The target was a pyridoxamine 5'-phosphate oxidase family protein from Actinomycetes, possibly a single domain of it, and the binder was a nanobody. All structures and binding effects described here were predicted by computation, and none was measured.

Target sequence: MDDVELTHRECVRLLRSPERGRRGIVAIDGLTPALRICLLLDAGDVLIPTGPDSGLVRVAALRPVSLEFTDQDKDGRLRWTVRGIGLARPMTGLDVPRPVPRSTVLAAMPDAFRNGVRVVVARYRGNRSVIPAPRDGSEPRG

Starting nanobody, numbered sequentially along the chain: DVQLQASGGGSVQAGGSLRLSCVASQNIQKFFLMGWYRQVPGSQRERVALILLESTFYAGSVEGRFTISRDNAKNSIYLQMNNLKPEDSAVYYCRADNGGDYWGQGTQVTVSS

This is the structural model for those sequences.
Amino acid sequence: MDDVELTHRECVRLLRSPERGRRGIVAIDGLTPALRICLLLDAGDVLIPTGPDSGLVRVAALRPVSLEFTDQDKDGRLRWTVRGIGLARPMTGLDVPRPVPRSTVLAAMPDAFRNGVRVVVARYRGNRSVIPAPRDGSEPRG
Amino acid sequence: DVQLQASGGGSVQAGGSLRLSCVASQNIQKFFLMGWYRQVPGSQRERVALILLESTFYAGSVEGRFTISRDNAKNSIYLQMNNLKPEDSAVYYCRADNGGDYWGQGTQVTVSS
Repeated sequence: MDDVELTHRECVRLLRSPERGRRGIVAIDGLTPALRICLLLDAGDVLIPTGPDSGLVRVAALRPVSLEFTDQDKDGRLRWTVRGIGLARPMTGLDVPRPVPRSTVLAAMPDAFRNGVRVVVARYRGNRSVIPAPRDGSEPRG
Repeated sequence: DVQLQASGGGSVQAGGSLRLSCVASQNIQKFFLMGWYRQVPGSQRERVALILLESTFYAGSVEGRFTISRDNAKNSIYLQMNNLKPEDSAVYYCRADNGGDYWGQGTQVTVSS
């Protein structure tokens, strides 16, 4: 399987989903990795919503973090993987996302981003599987 | 409640150099993140250079040509930009985080071929 390496810039563009968020594996140093809902910001940082009394917020002060996001096709094959590294800190009021008209994450969890963790991401790296061009009447990619 | 003031932009021929400055209204020793991002009209801001704690990170397109630094005595961070190329033309924004995310207003860099 041939992979194309992705730059930091390409990873940020691939991950952008301000209206929907993404699930990702979040590994904060000293804690068990867990799958969490992540809101991806335009500059590449990540917000991880929590409840107000979450133990995650209490331990998140300047802790190293790794992030892993993946995408799969309908057959379960990986299309891409993106890994990030950075530092976690508690959110403040300055981090609260501005309302966006069609954010399903904000609509489903209206108070979620009052409390949470911001991951300041220093670097993303990733790879993408080369998908063979379709044949026999499929529309070609331009 | 941090204010960041970016300056030092301007016009320069390809191959030239510029030094951007960003002055903070508070003691920069308290920031765990300081950095420079840039934006071309119609595109998102992209990371150029970042100091995170004791480590530095650069965009691949500027590595070897740009150097980020700080001067605690002057409450300032800098971006030394050497061997400038037309694709480096953008508005450059400084950023800092001490528990809140702060951005400067930007300074324009224009590189002529």

In the starting model, the nanobody's CDR1 and CDR2 loops lay across a largely nonpolar patch formed by the target's Leu62, Leu87, Val120 and Ala122. In CDR3, Arg95, Asp97 and Asp101 made salt bridges to the target's Asp45, Arg89 and Arg118, respectively. The framework also took part, reaching the target's His8, Arg9, Arg16 and Ala43. Every swap below was in the nanobody, and the residues named as its contacts belong to the target.

The first mutant was Phe57Tyr/Arg95Asn/Gly100Pro. Phe57 had rested on Ala122 and Arg123, Arg95 had paired with Asp45, and Gly100 had only grazed the target. Against the running best, still the starting design, these swaps were predicted to leave a far poorer binder. The mutant could not be placed reliably on the target. Losing a salt bridge or stiffening CDR3 with proline may have been responsible.

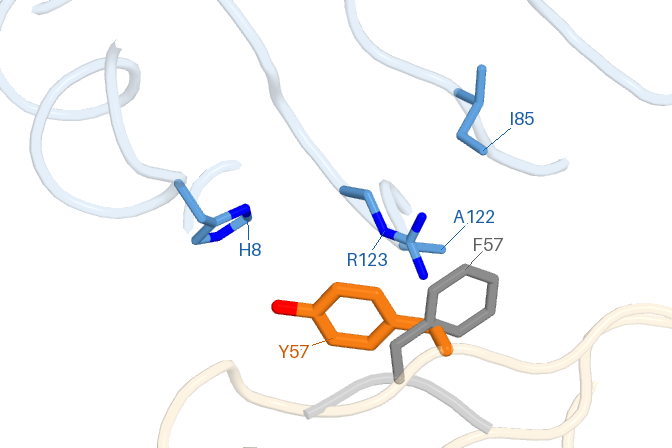
Phe57Tyr near the target's Ala122 and Arg123, with the old side chain gray, the new one orange and target residues blue. Here and below, any dashes link polar atoms that lie close in one sampled model; a bond that most other predictions lack is treated as absent in the text.

Gly99Leu/Asp101Leu/Tyr102Leu altered CDR3, where Gly99 had made a backbone hydrogen bond to Arg89, Asp101 had paired with Arg118, and Tyr102 had touched Leu94. The computed outcome was a large loss of binding. No dependable pose emerged, though leucines plausibly made poor neighbours for this arginine-rich surface.

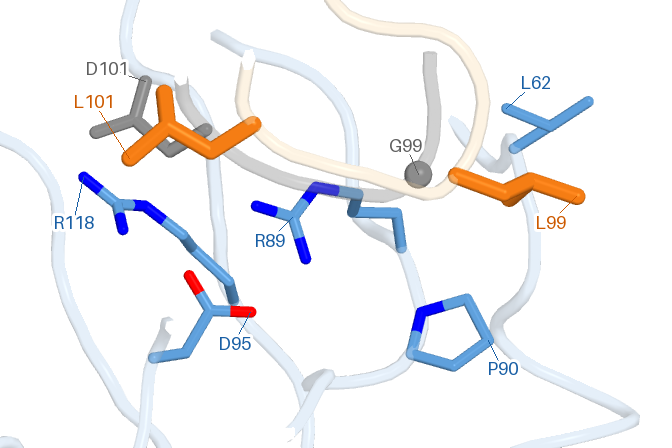
Asp101Leu and Gly99Leu with the target's Leu62, Arg89 and Arg118.

In Phe32Trp/Arg95Asn/Gly99Asp, the swaps removed a ring lying against Leu62, Arg89 and Val120, the partner of Asp45, and the glycine bonded to Arg89. Modelled with the target, this variant was seemingly a much weaker binder, and its position was uncertain. It shared Arg95Asn with the first mutant, which cast suspicion on that swap without isolating it.

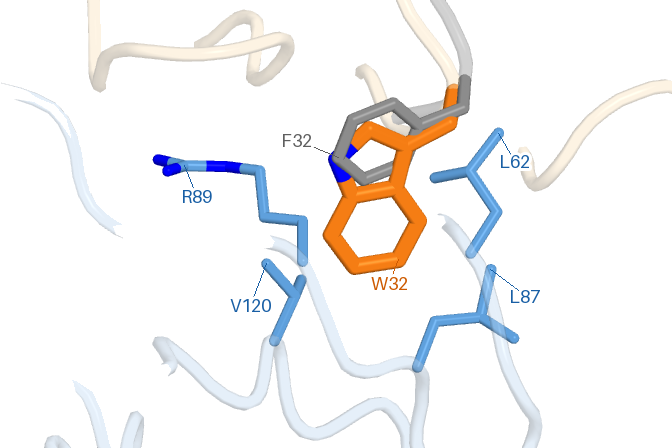
Phe32Trp, laid onto the earlier design's pose, near the target's Leu62, Leu87, Arg89 and Val120.

Gly99Tyr added a side chain where only the backbone had engaged Arg89. Given this swap, predicted binding rose, and the mutant became the running best. The tyrosine lay against Leu62, Arg89 and Pro90. Its broad ring probably covered surface that glycine had left bare.

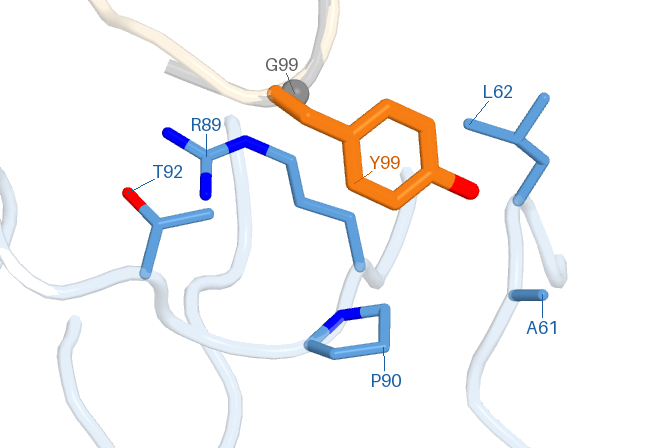
Gly99Tyr with the target's Leu62, Arg89 and Pro90.

Next came Leu33Val, which shortened a CDR1 side chain touching Val120. It tended to improve computed binding and was carried forward. Valine kept that contact, while the nanobody's Arg95 now reached Val120 and its Arg47 rested on Ala122, although Phe32 left Val120. The more compact residue may have let its neighbours settle closer.

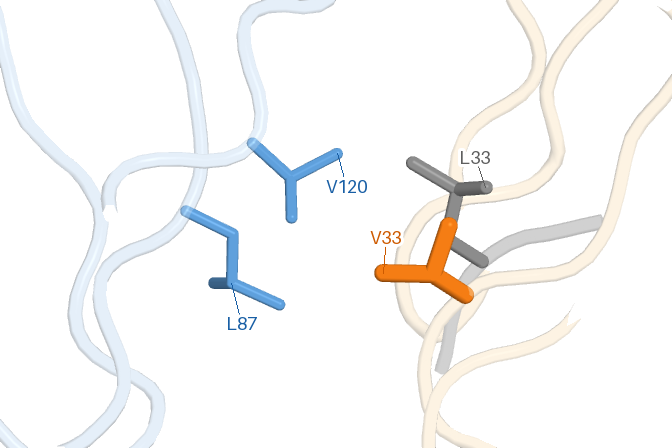
Leu33Val beside the target's Leu87 and Val120.

Val33Phe put an aromatic ring at the same Val120 contact. Compared with the running best on predicted binding, the advantage went heavily to the running best. Phenylalanine still touched Val120, but the packing that Arg47 and Arg95 had gained disappeared. This supported the idea that bulk here held neighbouring residues away from the target.

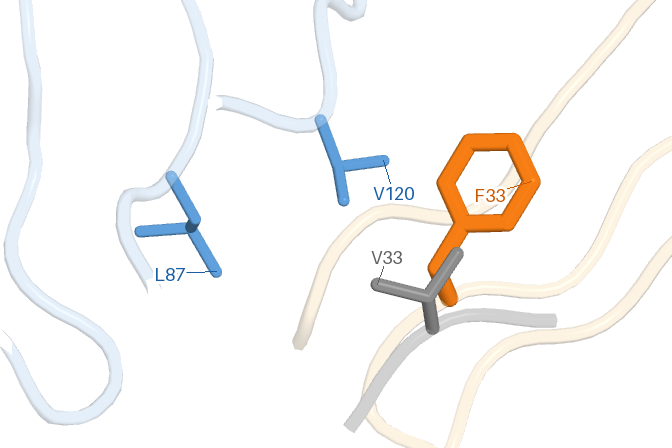
Val33Phe beside the target's Leu87 and Val120.

Phe32Trp/Val33Ala/Asp101Glu changed the ring on Leu62, Leu87 and Arg89, the valine on Val120, and the aspartate paired with Arg118. Against the running best, the combination was predicted to leave a poorer binder. Tryptophan added a contact with Val120, but alanine had no lasting hold on the target. Glutamate kept the salt bridge while approaching the like-charged Asp45. Either the lost packing or the repulsion could have been the cost.

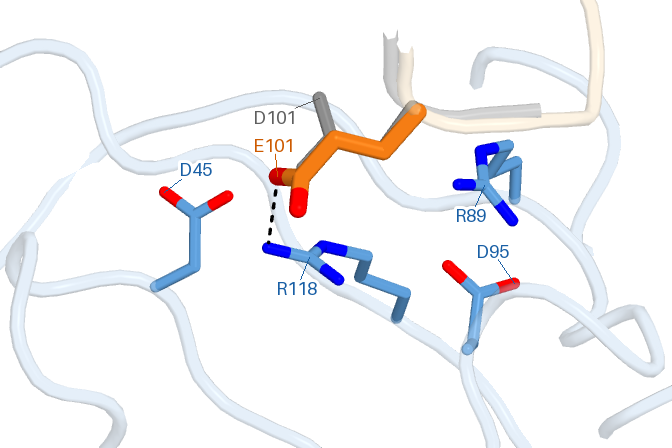
Asp101Glu among the target's Asp45, Arg89 and Arg118.

Phe32Leu on its own replaced the ring that spanned Leu62, Leu87 and Arg89. The predicted outcome was a steep loss of binding. Leucine reached only Leu62, and the nanobody's Tyr99 slipped off Pro90. Being hydrophobic was evidently not enough at position 32, where shape probably mattered too.

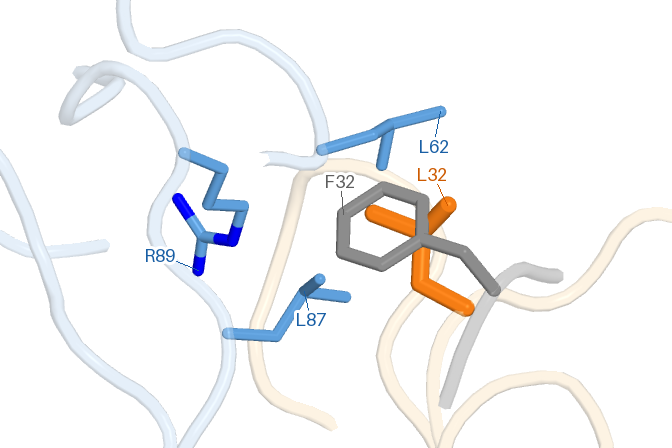
Phe32Leu with the target's Leu62, Leu87 and Arg89.

Phe32Pro/Leu52Phe/Asp101Ser changed that ring again, along with a CDR2 leucine on Gly86, Leu87 and Ala122 and the aspartate paired with Arg118. The modelled variant was seemingly a stronger binder and became the running best. Proline touched both Leu62 and Leu87, phenylalanine covered the same residues as Leu52 had, and serine hydrogen-bonded to Arg89. In CDR3, Asn98 gained a backbone hydrogen bond to Arg89, and Tyr99 shifted from Arg89 toward Ala61. The Arg118 salt bridge was thus dispensable in this setting, though the gain belonged to the swaps as a group.

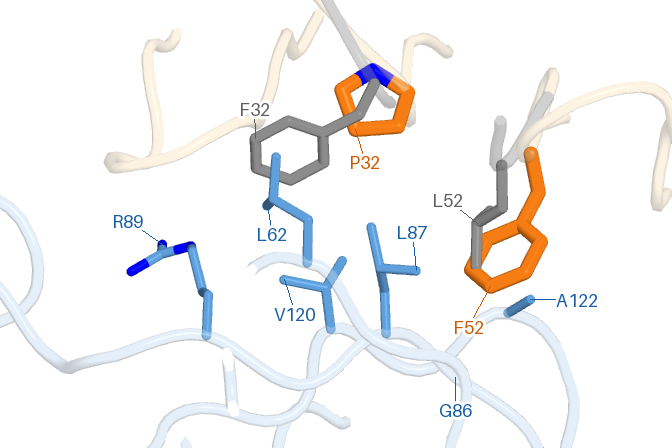
Leu52Phe and Phe32Pro with the target's Leu62, Gly86, Leu87 and Ala122.

Pro32Trp placed a large side chain where proline had met Leu62 and Leu87. With it, predicted binding dropped sharply. Tryptophan touched only Leu62, while the nanobody's Tyr99 lost Ala61 and Pro90 and its Leu50 lost Ala122. As with leucine at this position, losing Leu87 went with a disturbed Tyr99, suggesting that the two loops depended on each other's fit.

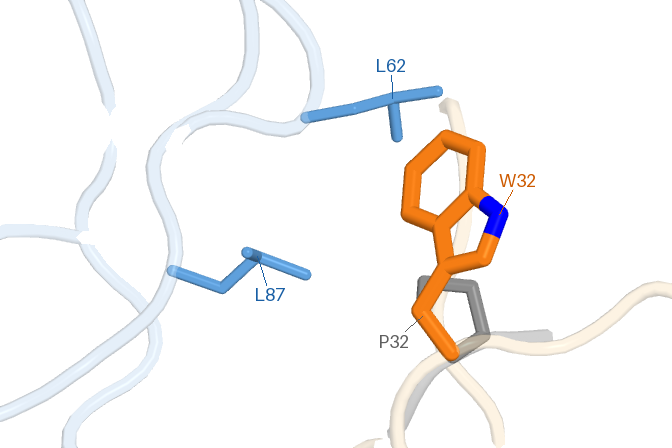
Pro32Trp near the target's Leu62 and Leu87.

Gln29Ser/Ser55Lys/Phe57Ile changed two residues with no persistent target contact, plus a ring then lying on Ile85, Ala122 and Arg123. Together the swaps tended to improve computed binding, and all were kept. Ser29 and Lys55 made no lasting contact either, and isoleucine retained only Arg123. The contacts did not explain this gain.

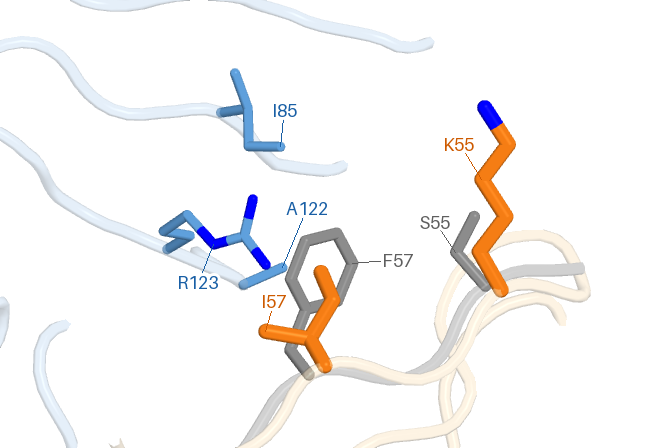
Phe57Ile and Ser55Lys, shown with the target's Ile85, Ala122 and Arg123.

Leu50Ile/Leu53Met/Ile57Ala reworked CDR2 residues that rested on Ala122, Leu87 and Arg123, respectively. In the predicted comparison, the running best held a wide advantage. Ile50 kept Ala122 and Met53 extended to Pro64, but Ala57 lost Arg123 and merely brushed Ala122. The nanobody's Arg95 also came near the like-charged Arg89. That repulsion or the thinner packing at position 57 may have outweighed the methionine's extra reach.

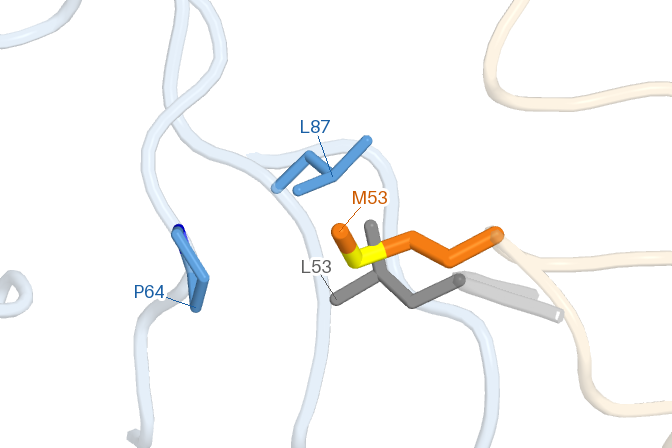
Leu53Met with the target's Pro64 and Leu87.

Ser101Phe replaced the hydroxyl that hydrogen-bonded to Arg89. Against the running best, it was predicted to leave a much poorer binder, and no trustworthy pose was found. A bulky ring probably fitted badly in this charged spot, and it could not supply serine's hydrogen bond.

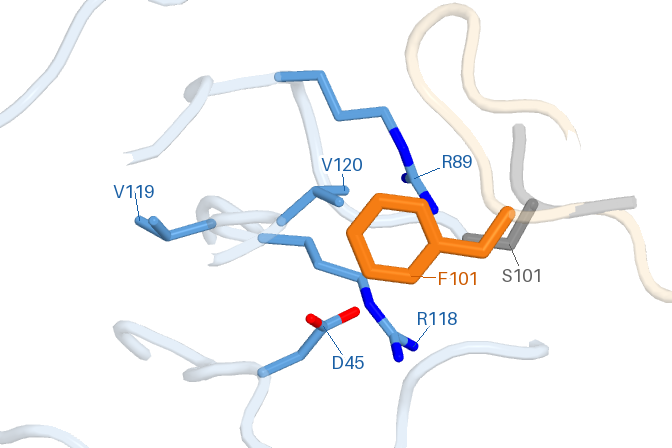
Ser101Phe, laid onto the earlier design's pose, near the target's Asp45, Arg89 and Arg118.

Phe52Leu restored the original residue where the ring now rested on Gly86 and Ala122. The computed outcome was a loss of binding. Leucine kept these contacts and added Leu87, but the nanobody's Pro32 and Val33 both lost Leu87, and its Arg45 lost a salt bridge to Asp42. This reversal showed that Phe52 contributed in the model, perhaps by supporting the fit of CDR1.

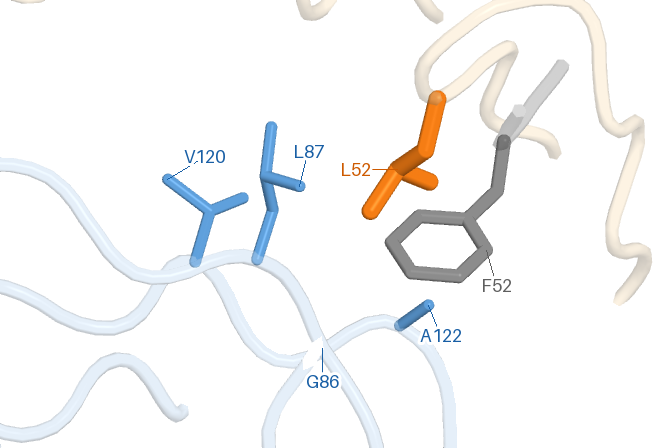
Phe52Leu with the target's Gly86, Leu87 and Ala122.

Leu50Met/Tyr99Ile/Ser101Gln changed the leucine on Ala122, the tyrosine on Ala61, Leu62 and Pro90, and the serine bonded to Arg89. In complex with the target, the variant was predicted to be a far weaker binder. Methionine kept Ala122, but Ile99 and Gln101 only skimmed the surface, and the nanobody's Pro32 and Trp103 lost Leu62 and Ala43, respectively. The loosened grip of CDR3 was the likeliest cause.

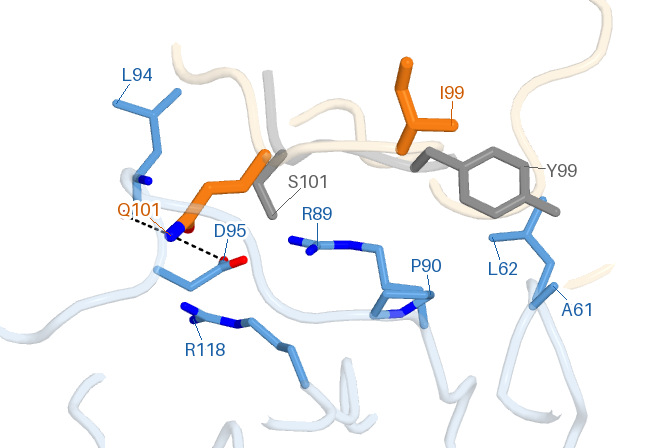
Tyr99Ile and Ser101Gln with the target's Leu62, Arg89, Pro90 and Arg118.

Ser101Tyr exchanged the serine bonded to Arg89 for a hydroxyl carried on a ring. Given this swap, predicted binding fell steeply, and the mutant could not be positioned with confidence. Since phenylalanine had fared similarly, the problem was probably size, which keeping a hydroxyl did not offset.

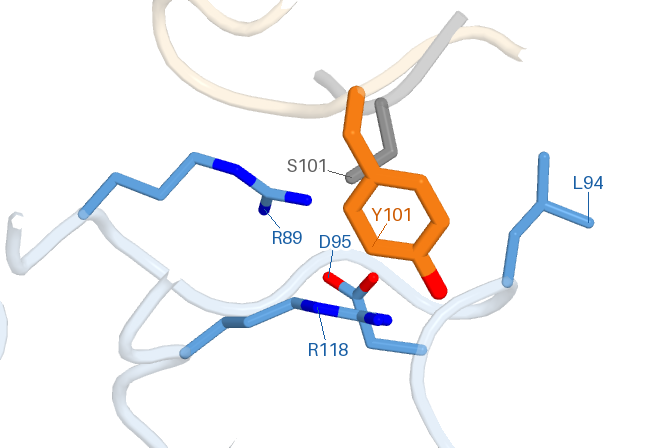
Ser101Tyr, laid onto the earlier design's pose, near the target's Arg89, Leu94 and Arg118.

The best design overall carried Gln29Ser/Phe32Pro/Leu33Val/Leu52Phe/Ser55Lys/Phe57Ile/Gly99Tyr/Asp101Ser. It was predicted to bind far better than the starting nanobody, with a confidently modelled interface.

Final sequence: DVQLQASGGGSVQAGGSLRLSCVASQNISKFPVMGWYRQVPGSQRERVALIFLEKTIYAGSVEGRFTISRDNAKNSIYLQMNNLKPEDSAVYYCRADNYGSYWGQGTQVTVSS

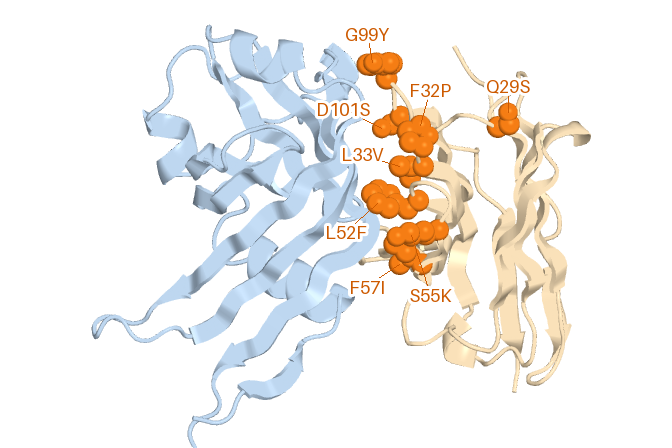
The whole final complex, with the target pale blue, the nanobody pale orange and side chains that differ from the start as orange spheres.

For this target, the predictions favored closely fitted nonpolar side chains over Leu62, Leu87, Val120 and Ala122. In the nanobody, that meant a compact valine at 33, phenylalanine at 52, and a residue at 32 that reached both target leucines, as proline did. Tyrosine at 99 extended this cover to the target's Ala61 and Pro90. Leu50, Leu53 and Ile57 completed the CDR2 surface, though their individual worth was not isolated.

On the charged side, the predictions favored a small polar residue at 101, with Ser101, Asp97 and the Asn98 backbone all engaging the target's Arg89. The favored designs also kept Arg95 paired with the target's Asp45, along with framework contacts to its His8, Arg9, Arg16 and Ala43. The clearest things to avoid were leucine or tryptophan at 32, phenylalanine at 33 and aromatic rings at 101. Replacing Arg95 or Tyr99 also looked risky, although those losses were seen only alongside other swaps.